Substitutions in a nanobody against a bacterial nucleotidyltransferase domain-containing protein

Target sequence: MIPATGKTQVERVVRAFAEELVKRLGGQIYEVIWYGSTARGDAEEESDIDVAVICQSDDAKAEDFIWTIASEFGLEHDTFLDVRVISGERFYGEWGQLSYLAEDIQKEGIPIWKRSERATATN

Starting nanobody: QVQLVESGGGLVQPGGSLRLSCAASGFTLSRAVMGWYRQAPGKQRELVARFTFNGLTRYADSVKGRFTISGDNAKNTVYLQMNSLKPEDTAVYYCNAYVARRGEYLYFEKYWGQGTQVTVSS

The two are predicted to dock like this:
Amino acid sequence: MIPATGKTQVERVVRAFAEELVKRLGGQIYEVIWYGSTARGDAEEESDIDVAVICQSDDAKAEDFIWTIASEFGLEHDTFLDVRVISGERFYGEWGQLSYLAEDIQKEGIPIWKRSERATATN
Amino acid sequence: QVQLVESGGGLVQPGGSLRLSCAASGFTLSRAVMGWYRQAPGKQRELVARFTFNGLTRYADSVKGRFTISGDNAKNTVYLQMNSLKPEDTAVYYCNAYVARRGEYLYFEKYWGQGTQVTVSS
């Protein structure tokens, strides 16, 4: 029996998504943040789920992998994970201070995962 | 400039079949999550089928076993084969795409086609 609202189910999906990302990408993932109307609790029934993924770099392979996992989770849960993949350099730097998107994520977002310390790529 | 152009709608008797096409331009299917939605008069738009570039599909319960979504990467076109049509399938059918974009960050951009009318009537 599911006693909670759709918001509780959405949170479970986002947490499962974050766990899979960290399992696959490890230290490349800095933060996963749930935001937007579903996180605020004012989403319509068929609203997309807004998720920000802050990662180490703009590596296209990592971004494509994150996108693939998000698409698969969305299909499994009859929704769409509308993912933004943002480098830490941008999110924590000047862009993050000036962007309305970054402001929304930082001020209204619900943190789902945050790395305790960053790792560098060995390549 | 992304465009989604639906075709293949029309009038059909109950039990009949139609194949809808969605010709995409401005992106390749391998960079998108494609879908078909429908909207009957006075009702909310609802998901019918969704398709990812790696071949995963999902269907609304009301159309499972009767409808099939597929893609042709060479023609950059997504299809919806609709069999055993019922009067309750009458709606405007919309092609939808979530296209992966790369700018200052990776995001999806959502696009809708103009729609094609499907009418199932005696």

The site spans a helical face of the target (Glu63, Asp64, Trp67, Glu72, Leu75), a strand (Leu81 to Ile86), loop residues including Asp48 and Phe80, and a patch around Arg90 and Trp95. The nanobody approaches mainly with CDR2 and CDR3. Numbering is sequential along each chain, with no antibody scheme applied. All structures and effects on binding are computed predictions, not measurements. Every substitution is in the nanobody, and each mutant is compared with the working design, the best up to that point.

1. Q: What do Glu104→Pro and Phe108→Met, both in CDR3, do to the starting design? A: Predicted affinity falls. Pro104 keeps the backbone hydrogen bond and packing with target Arg90 but cannot hydrogen-bond to target Trp95. Met108 still lies against target Trp67 and Phe80, trading Val83 for Asp82. Either change could be responsible.

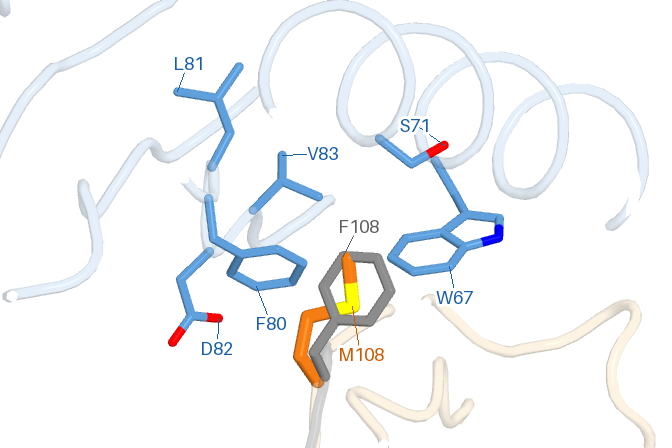
Phe108→Met near target Trp67, Phe80, Asp82 and Val83, with the old side chain gray, the new one orange and target residues blue. Each close-up shows one of several predicted models, with close polar atoms joined by dashes; the description keeps to bonds found in a majority of the models.

2. Q: How does Asn54→His in CDR2 fare with Tyr98→Ile in CDR3? A: The mutant is predicted to bind much more weakly. His54 rests on target Thr68 instead of hydrogen-bonding to Glu72. Ile98 keeps target Phe80 but loses the tyrosine's hydrogen bond to Asp48. Farther away, the backbone hydrogen bond between nanobody Leu106 and target Val85 disappears, suggesting that CDR3 shifts.

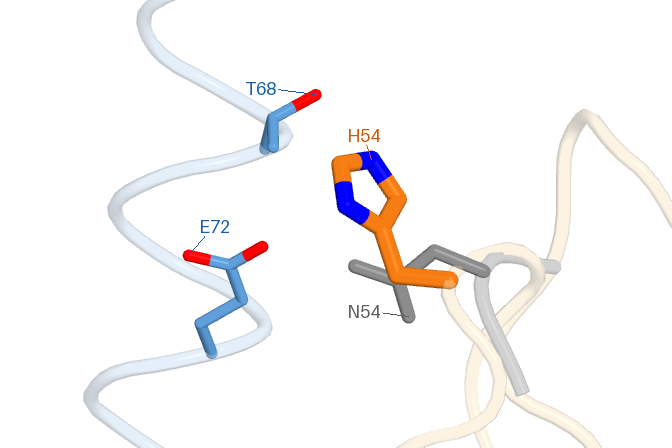
Asn54→His beside target Thr68 and Glu72.

3. Q: What follows from Tyr105→Ile and Leu106→Val in CDR3? A: Predicted affinity is essentially unchanged. The smaller side chains no longer reach target Leu101 and Trp67, respectively, but their other packing and the backbone bond to target Val85 survive. A new salt bridge from nanobody Arg102 to target Asp64 may offset the losses. The starting design stays.

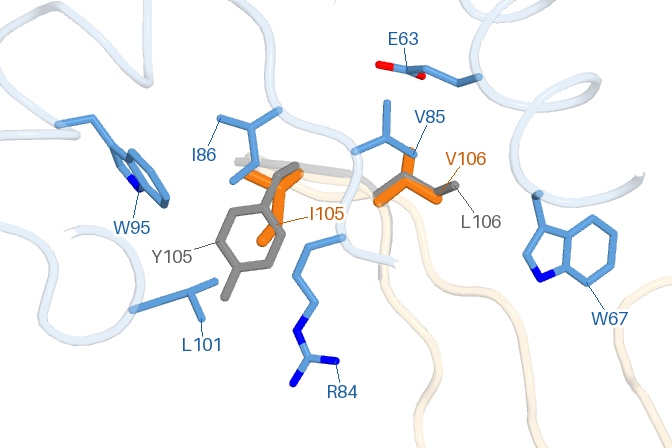
Tyr105→Ile and Leu106→Val among target Trp67, Val85, Ile86, Trp95 and Leu101.

4. Q: What happens with Thr52→Leu in CDR2 and Ala100→Lys in CDR3? A: Predicted affinity rises, and this becomes the working design. Threonine met only target Leu75, whereas leucine also covers Ser71 and Glu72. Lys100 keeps the contact with target Trp67 and adds a salt bridge to Asp64, as suits a long cationic side chain on an acidic helix. Both plausibly help, but neither is tested alone.

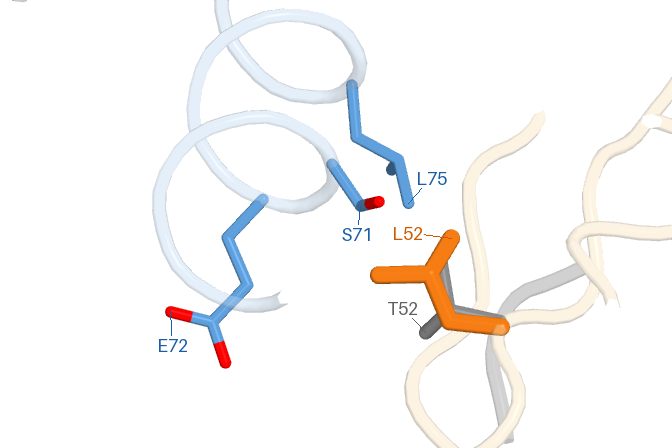
Thr52→Leu beside target Ser71, Glu72 and Leu75.

5. Q: What is the effect of Leu52→Phe alone? A: The mutant ranks far worse, and its placement on the target is uncertain. Leucine sat against target Ser71, Glu72 and Leu75. A rigid aromatic ring may be too bulky there, though no reliable structure shows a clash.

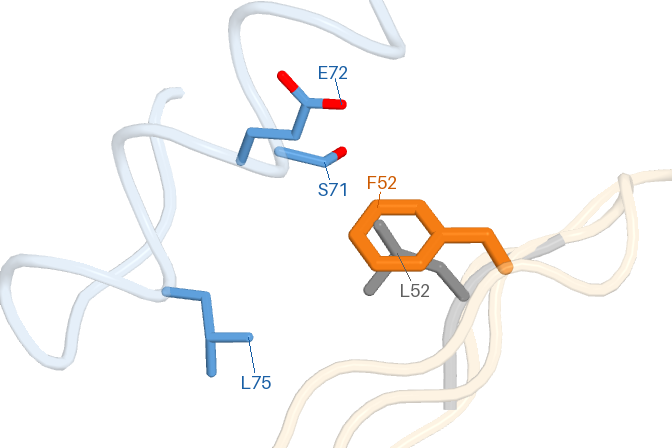
Leu52→Phe with target Ser71, Glu72 and Leu75.

6. Q: How do Tyr107→Trp and Phe108→Leu in CDR3 compare with the working design? A: Predicted affinity is much lower, with no dependable binding arrangement. Tyr107 only grazed target Val83 and Arg84, while Phe108 nestled among target Trp67, Phe80 and Val83. Disturbing that hydrophobic cluster is a possible cause, but the larger ring at 107 cannot be excluded.

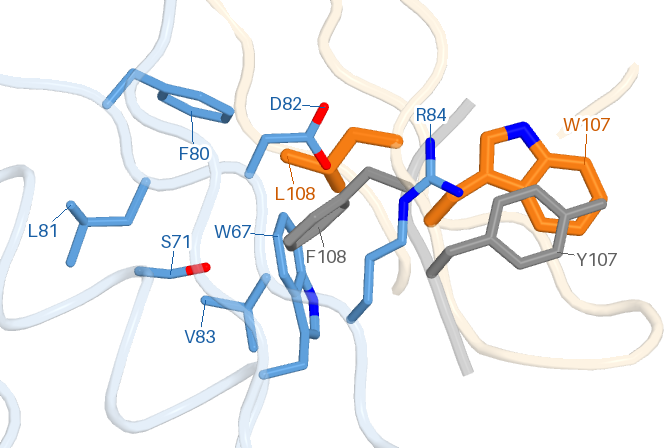
Tyr107→Trp and Phe108→Leu near target Trp67, Phe80, Val83 and Arg84.

7. Q: What does Phe108→Tyr do by itself? A: It makes a much poorer predicted binder. The tyrosine hydrogen-bonds to target Trp67, but its contact moves from target Val83 to Asp82, and nanobody Leu106 loses both its packing and its backbone bond with target Val85. Accommodating the hydroxyl seems to pull CDR3 off the strand, costing more than the new bond provides.

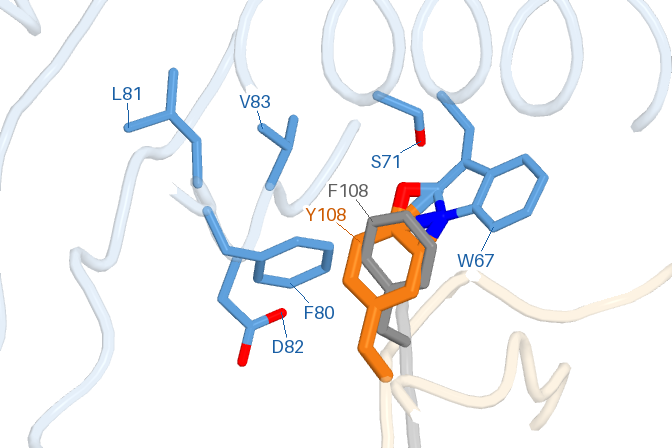
Phe108→Tyr among target Trp67, Phe80, Asp82 and Val83.

8. Q: Where does Tyr98→Lys in CDR3 leave the design? A: It is predicted to bind more tightly, and Lys98 joins the working design. Lysine retains the packing on target Phe80 but gives up the tyrosine's contacts with Asp48, so the contacts do not explain the gain. A positive charge near the target's acidic residues may help even without a direct salt bridge.

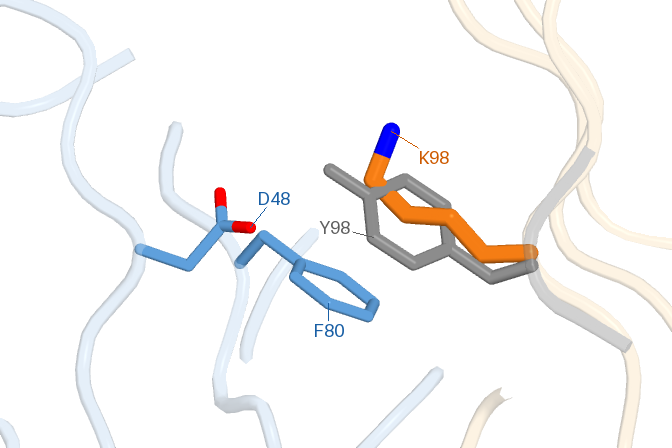
Tyr98→Lys beside target Asp48 and Phe80.

9. Q: What results from pairing Leu52→Ser with Phe108→Tyr? A: Predicted affinity falls sharply, and the mutant cannot be placed on the target with confidence. Serine offers little to replace leucine's packing on target Ser71 and Glu72. Tyr108 was already costly alone, however, so the serine's share is unknown.

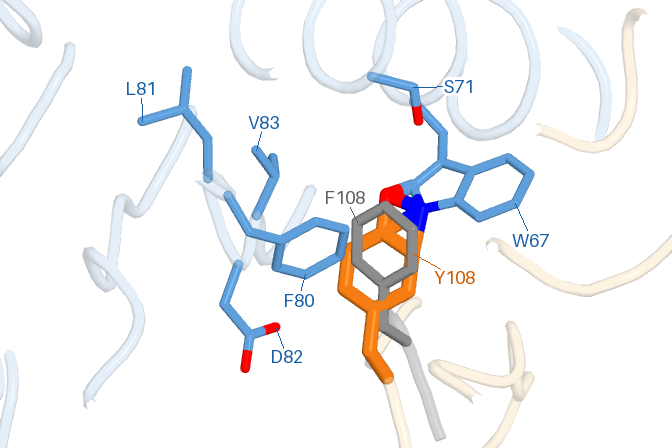
Phe108→Tyr with target Trp67, Phe80, Asp82 and Val83.

10. Q: How does Phe108→Met rank as a single substitution? A: It ranks far worse. Methionine keeps target Trp67, Phe80 and Asp82 but misses Val83. Nanobody Leu106 loses its backbone bond to target Val85, and nanobody Lys110 its salt bridge to target Asp82, although Lys98 gains one to target Asp48. The flexible side chain may brace CDR3 less well than the ring.

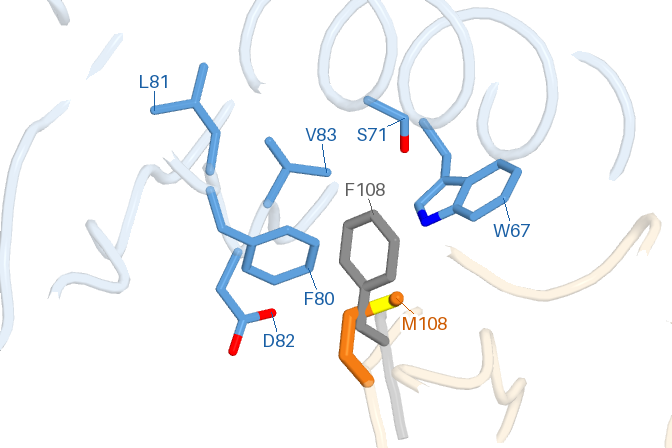
Phe108→Met among target Trp67, Phe80, Asp82 and Val83.

11. Q: What comes of Arg31→Asn in CDR1 with Lys98→Arg? A: The mutant is predicted to bind far more weakly. Position 31 only brushes target Trp67 before and after. Arg98 keeps target Phe80 and forms a salt bridge with Asp48, but nanobody Tyr105 leaves target Ile86 and nanobody Leu106 separates from target Val85. The lost hold on the strand probably outweighs the new ion pair, whichever substitution causes it.

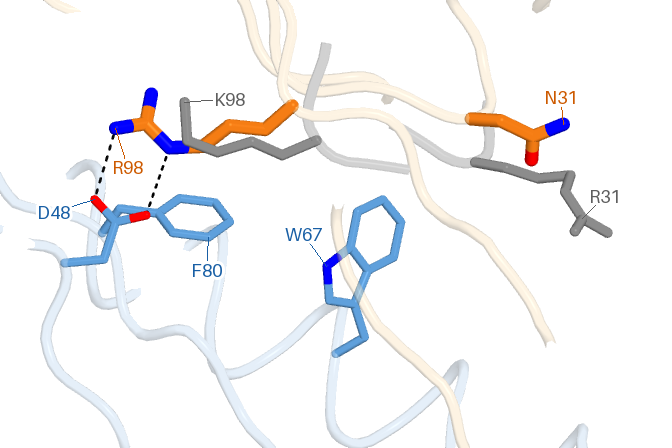
Arg31→Asn and Lys98→Arg with target Asp48, Trp67 and Phe80.

12. Q: What about Lys98→Phe together with Phe108→Met? A: Predicted affinity is lower. Phe98 lies on target Phe80, as lysine did. Met108 keeps target Trp67 and Phe80 but not Asp82 or Val83, and nanobody Lys110 loses its salt bridge to target Asp82. The drop is milder than with Met108 alone, so it cannot simply be blamed on removing the charge at 98.

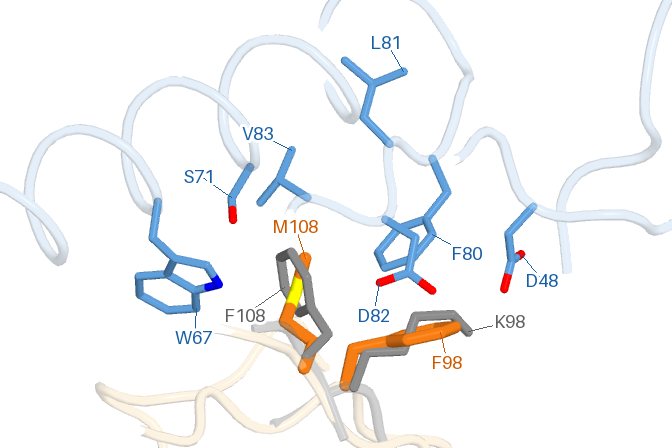
Lys98→Phe and Phe108→Met near target Asp48, Trp67, Phe80 and Asp82.

13. Q: How does the design respond to Arg31→Asp and Leu52→Gln? A: It becomes a far poorer predicted binder. Asp31, like arginine, makes only glancing contact with target Trp67. Gln52 keeps target Ser71 and exchanges Glu72 for Leu75. Putting a polar amide where a hydrophobic side chain lay against the helix may be the cost, though the charge reversal at 31 could contribute.

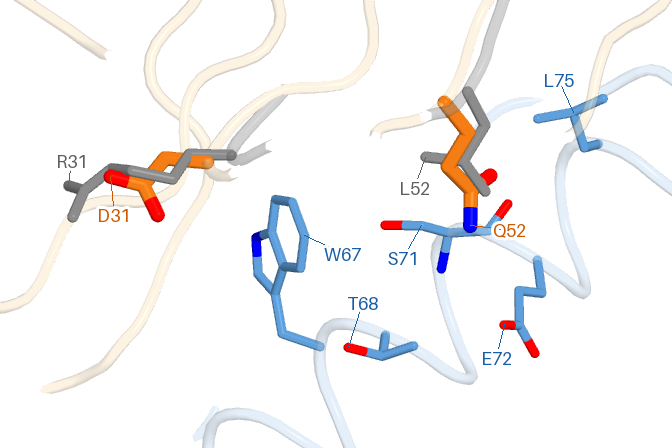
Arg31→Asp and Leu52→Gln along target Trp67, Ser71, Glu72 and Leu75.

14. Q: What do Arg31→Asp and Phe108→Ile do together? A: Predicted affinity is higher, and both enter the working design. Asp31 remains peripheral. Ile108 holds target Trp67, Phe80 and Asp82, though not Val83, while nanobody Val33, Lys100 and Arg102 gain packing on target Phe80, Asp64 and Ala60, respectively. Compact, β-branched isoleucine may let the loops settle closer, but its effect is not isolated. Since Asp31 is tolerated here, Gln52 becomes the likelier cause of the previous result.

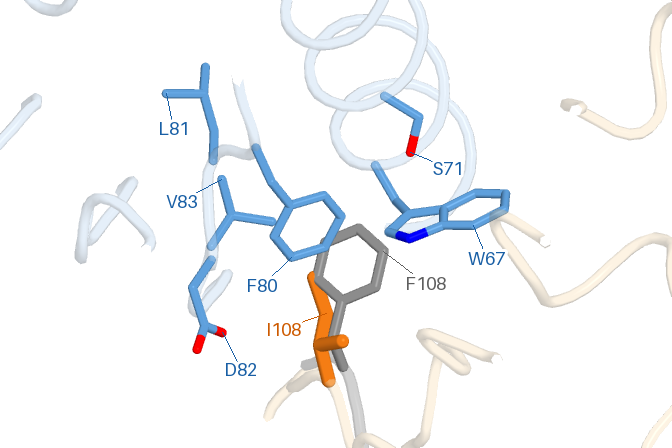
Phe108→Ile among target Trp67, Phe80, Asp82 and Val83.

15. Q: What is predicted for Leu106→Val with Ile108→Leu? A: Binding is predicted to be much weaker. Val106 retains only target Glu63, losing Trp67 and Val85, backbone bond included. Leu108 and nanobody Phe53 also lose target Trp67. Val106 was tolerated in mutant 3, alongside Phe108, so the problem may be Leu108 or the combined retreat from the tryptophan.

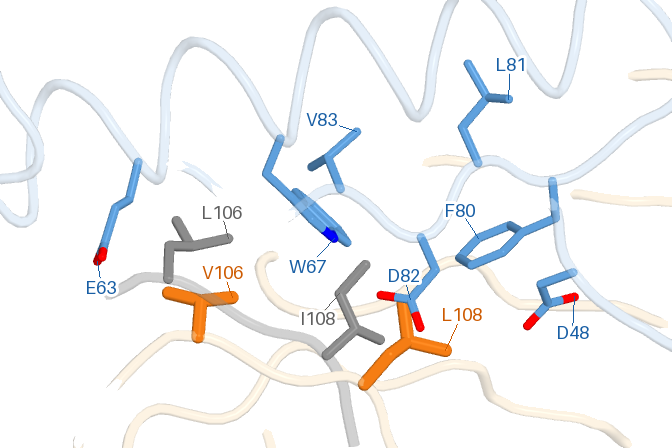
Leu106→Val and Ile108→Leu near target Glu63, Trp67, Phe80 and Asp82.

16. Q: How do Glu104→Asp and Lys110→Leu in CDR3 turn out? A: The mutant ranks far worse. Asp104 preserves the hydrogen bonds to target Arg90 and Trp95, with its packing shifting from the arginine to the tryptophan. Leu110 makes no lasting contact, whereas lysine formed salt bridges with target Asp48 and Asp82. Leaving those carboxylates without that partner is the likelier cause.

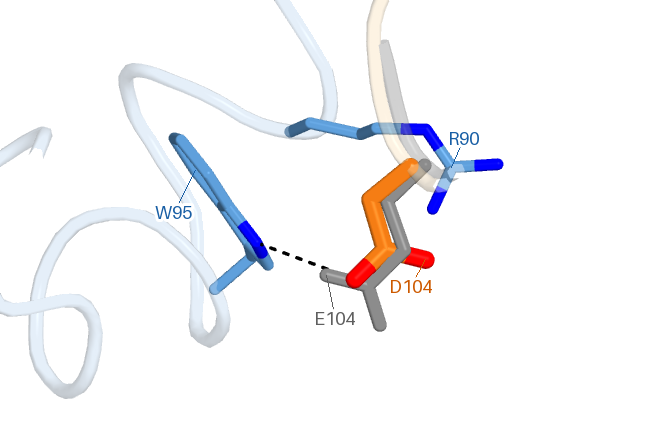
Glu104→Asp beside target Arg90 and Trp95.

17. Q: What is the outcome of Arg50→Gly and Arg58→Asn in CDR2? A: Predicted affinity falls steeply. Arg50 lay against target Leu75 and hydrogen-bonded to the Thr79 backbone; glycine scarcely reaches the target. Asn58 keeps its contacts with target Leu75 and hydrogen-bonds to Asp78, but loses Glu76. Nanobody Tyr105 also slips off target Ile86 and Trp95. Lost packing and less positive charge facing an acidic surface probably both matter.

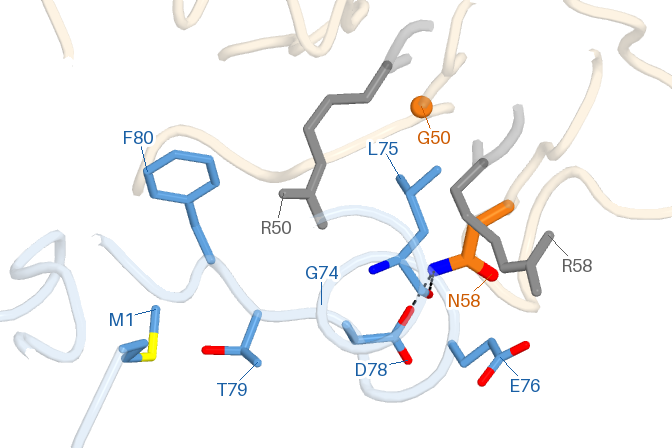
Arg50→Gly and Arg58→Asn near target Leu75, Glu76, Asp78 and Thr79.

The best design overall is mutant 14, carrying Arg31→Asp, Thr52→Leu, Tyr98→Lys, Ala100→Lys and Phe108→Ile. Its predicted affinity is far higher than the starting design's, and its interface is modelled with confidence.

Final nanobody: QVQLVESGGGLVQPGGSLRLSCAASGFTLSDAVMGWYRQAPGKQRELVARFLFNGLTRYADSVKGRFTISGDNAKNTVYLQMNSLKPEDTAVYYCNAKVKRRGEYLYIEKYWGQGTQVTVSS

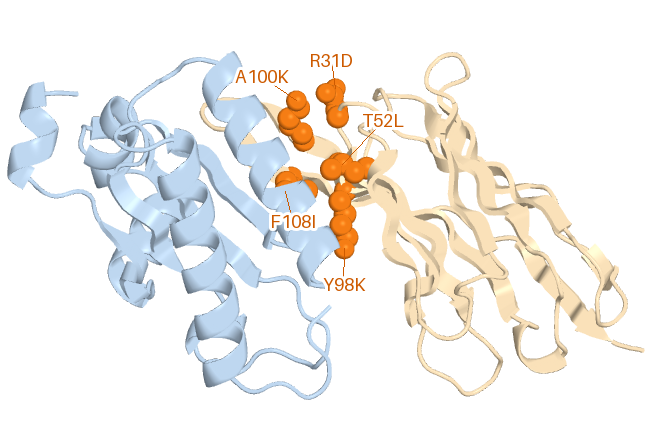
The final complex, with the target pale blue, the nanobody pale orange and side chains that differ from the start as orange spheres.

Against this target, the predictions favor hydrophobic packing ringed by positive charge. In the final model, nanobody Phe53, Lys100, Leu106 and Ile108 surround target Trp67. Nanobody Lys98 and Lys110 pair with target Asp48, Lys110 also with Asp82, and nanobody Lys100 and Arg102 engage the target's Glu63–Asp64 stretch. Nanobody Arg50, Asn54 and Arg58 hydrogen-bond around the end of that helix, while Glu104 and Tyr105 cover the target's Trp95 patch.

Shape matters as well as chemistry. The predictions favor isoleucine or phenylalanine at nanobody position 108, leucine at 52 and lysine at 98. They disfavor Tyr108, Met108 and Phe52, each tested alone. With less certainty, because other substitutions accompanied them, they also disfavor Leu108, Arg98, serine or glutamine at 52, and removing Lys110 or the Arg50 and Arg58 pair. Finally, they favor keeping the backbone hydrogen bond between nanobody residue 106 and target Val85: every mutant seen to lose it ranks far worse, even when it gains a salt bridge or hydrogen bond elsewhere.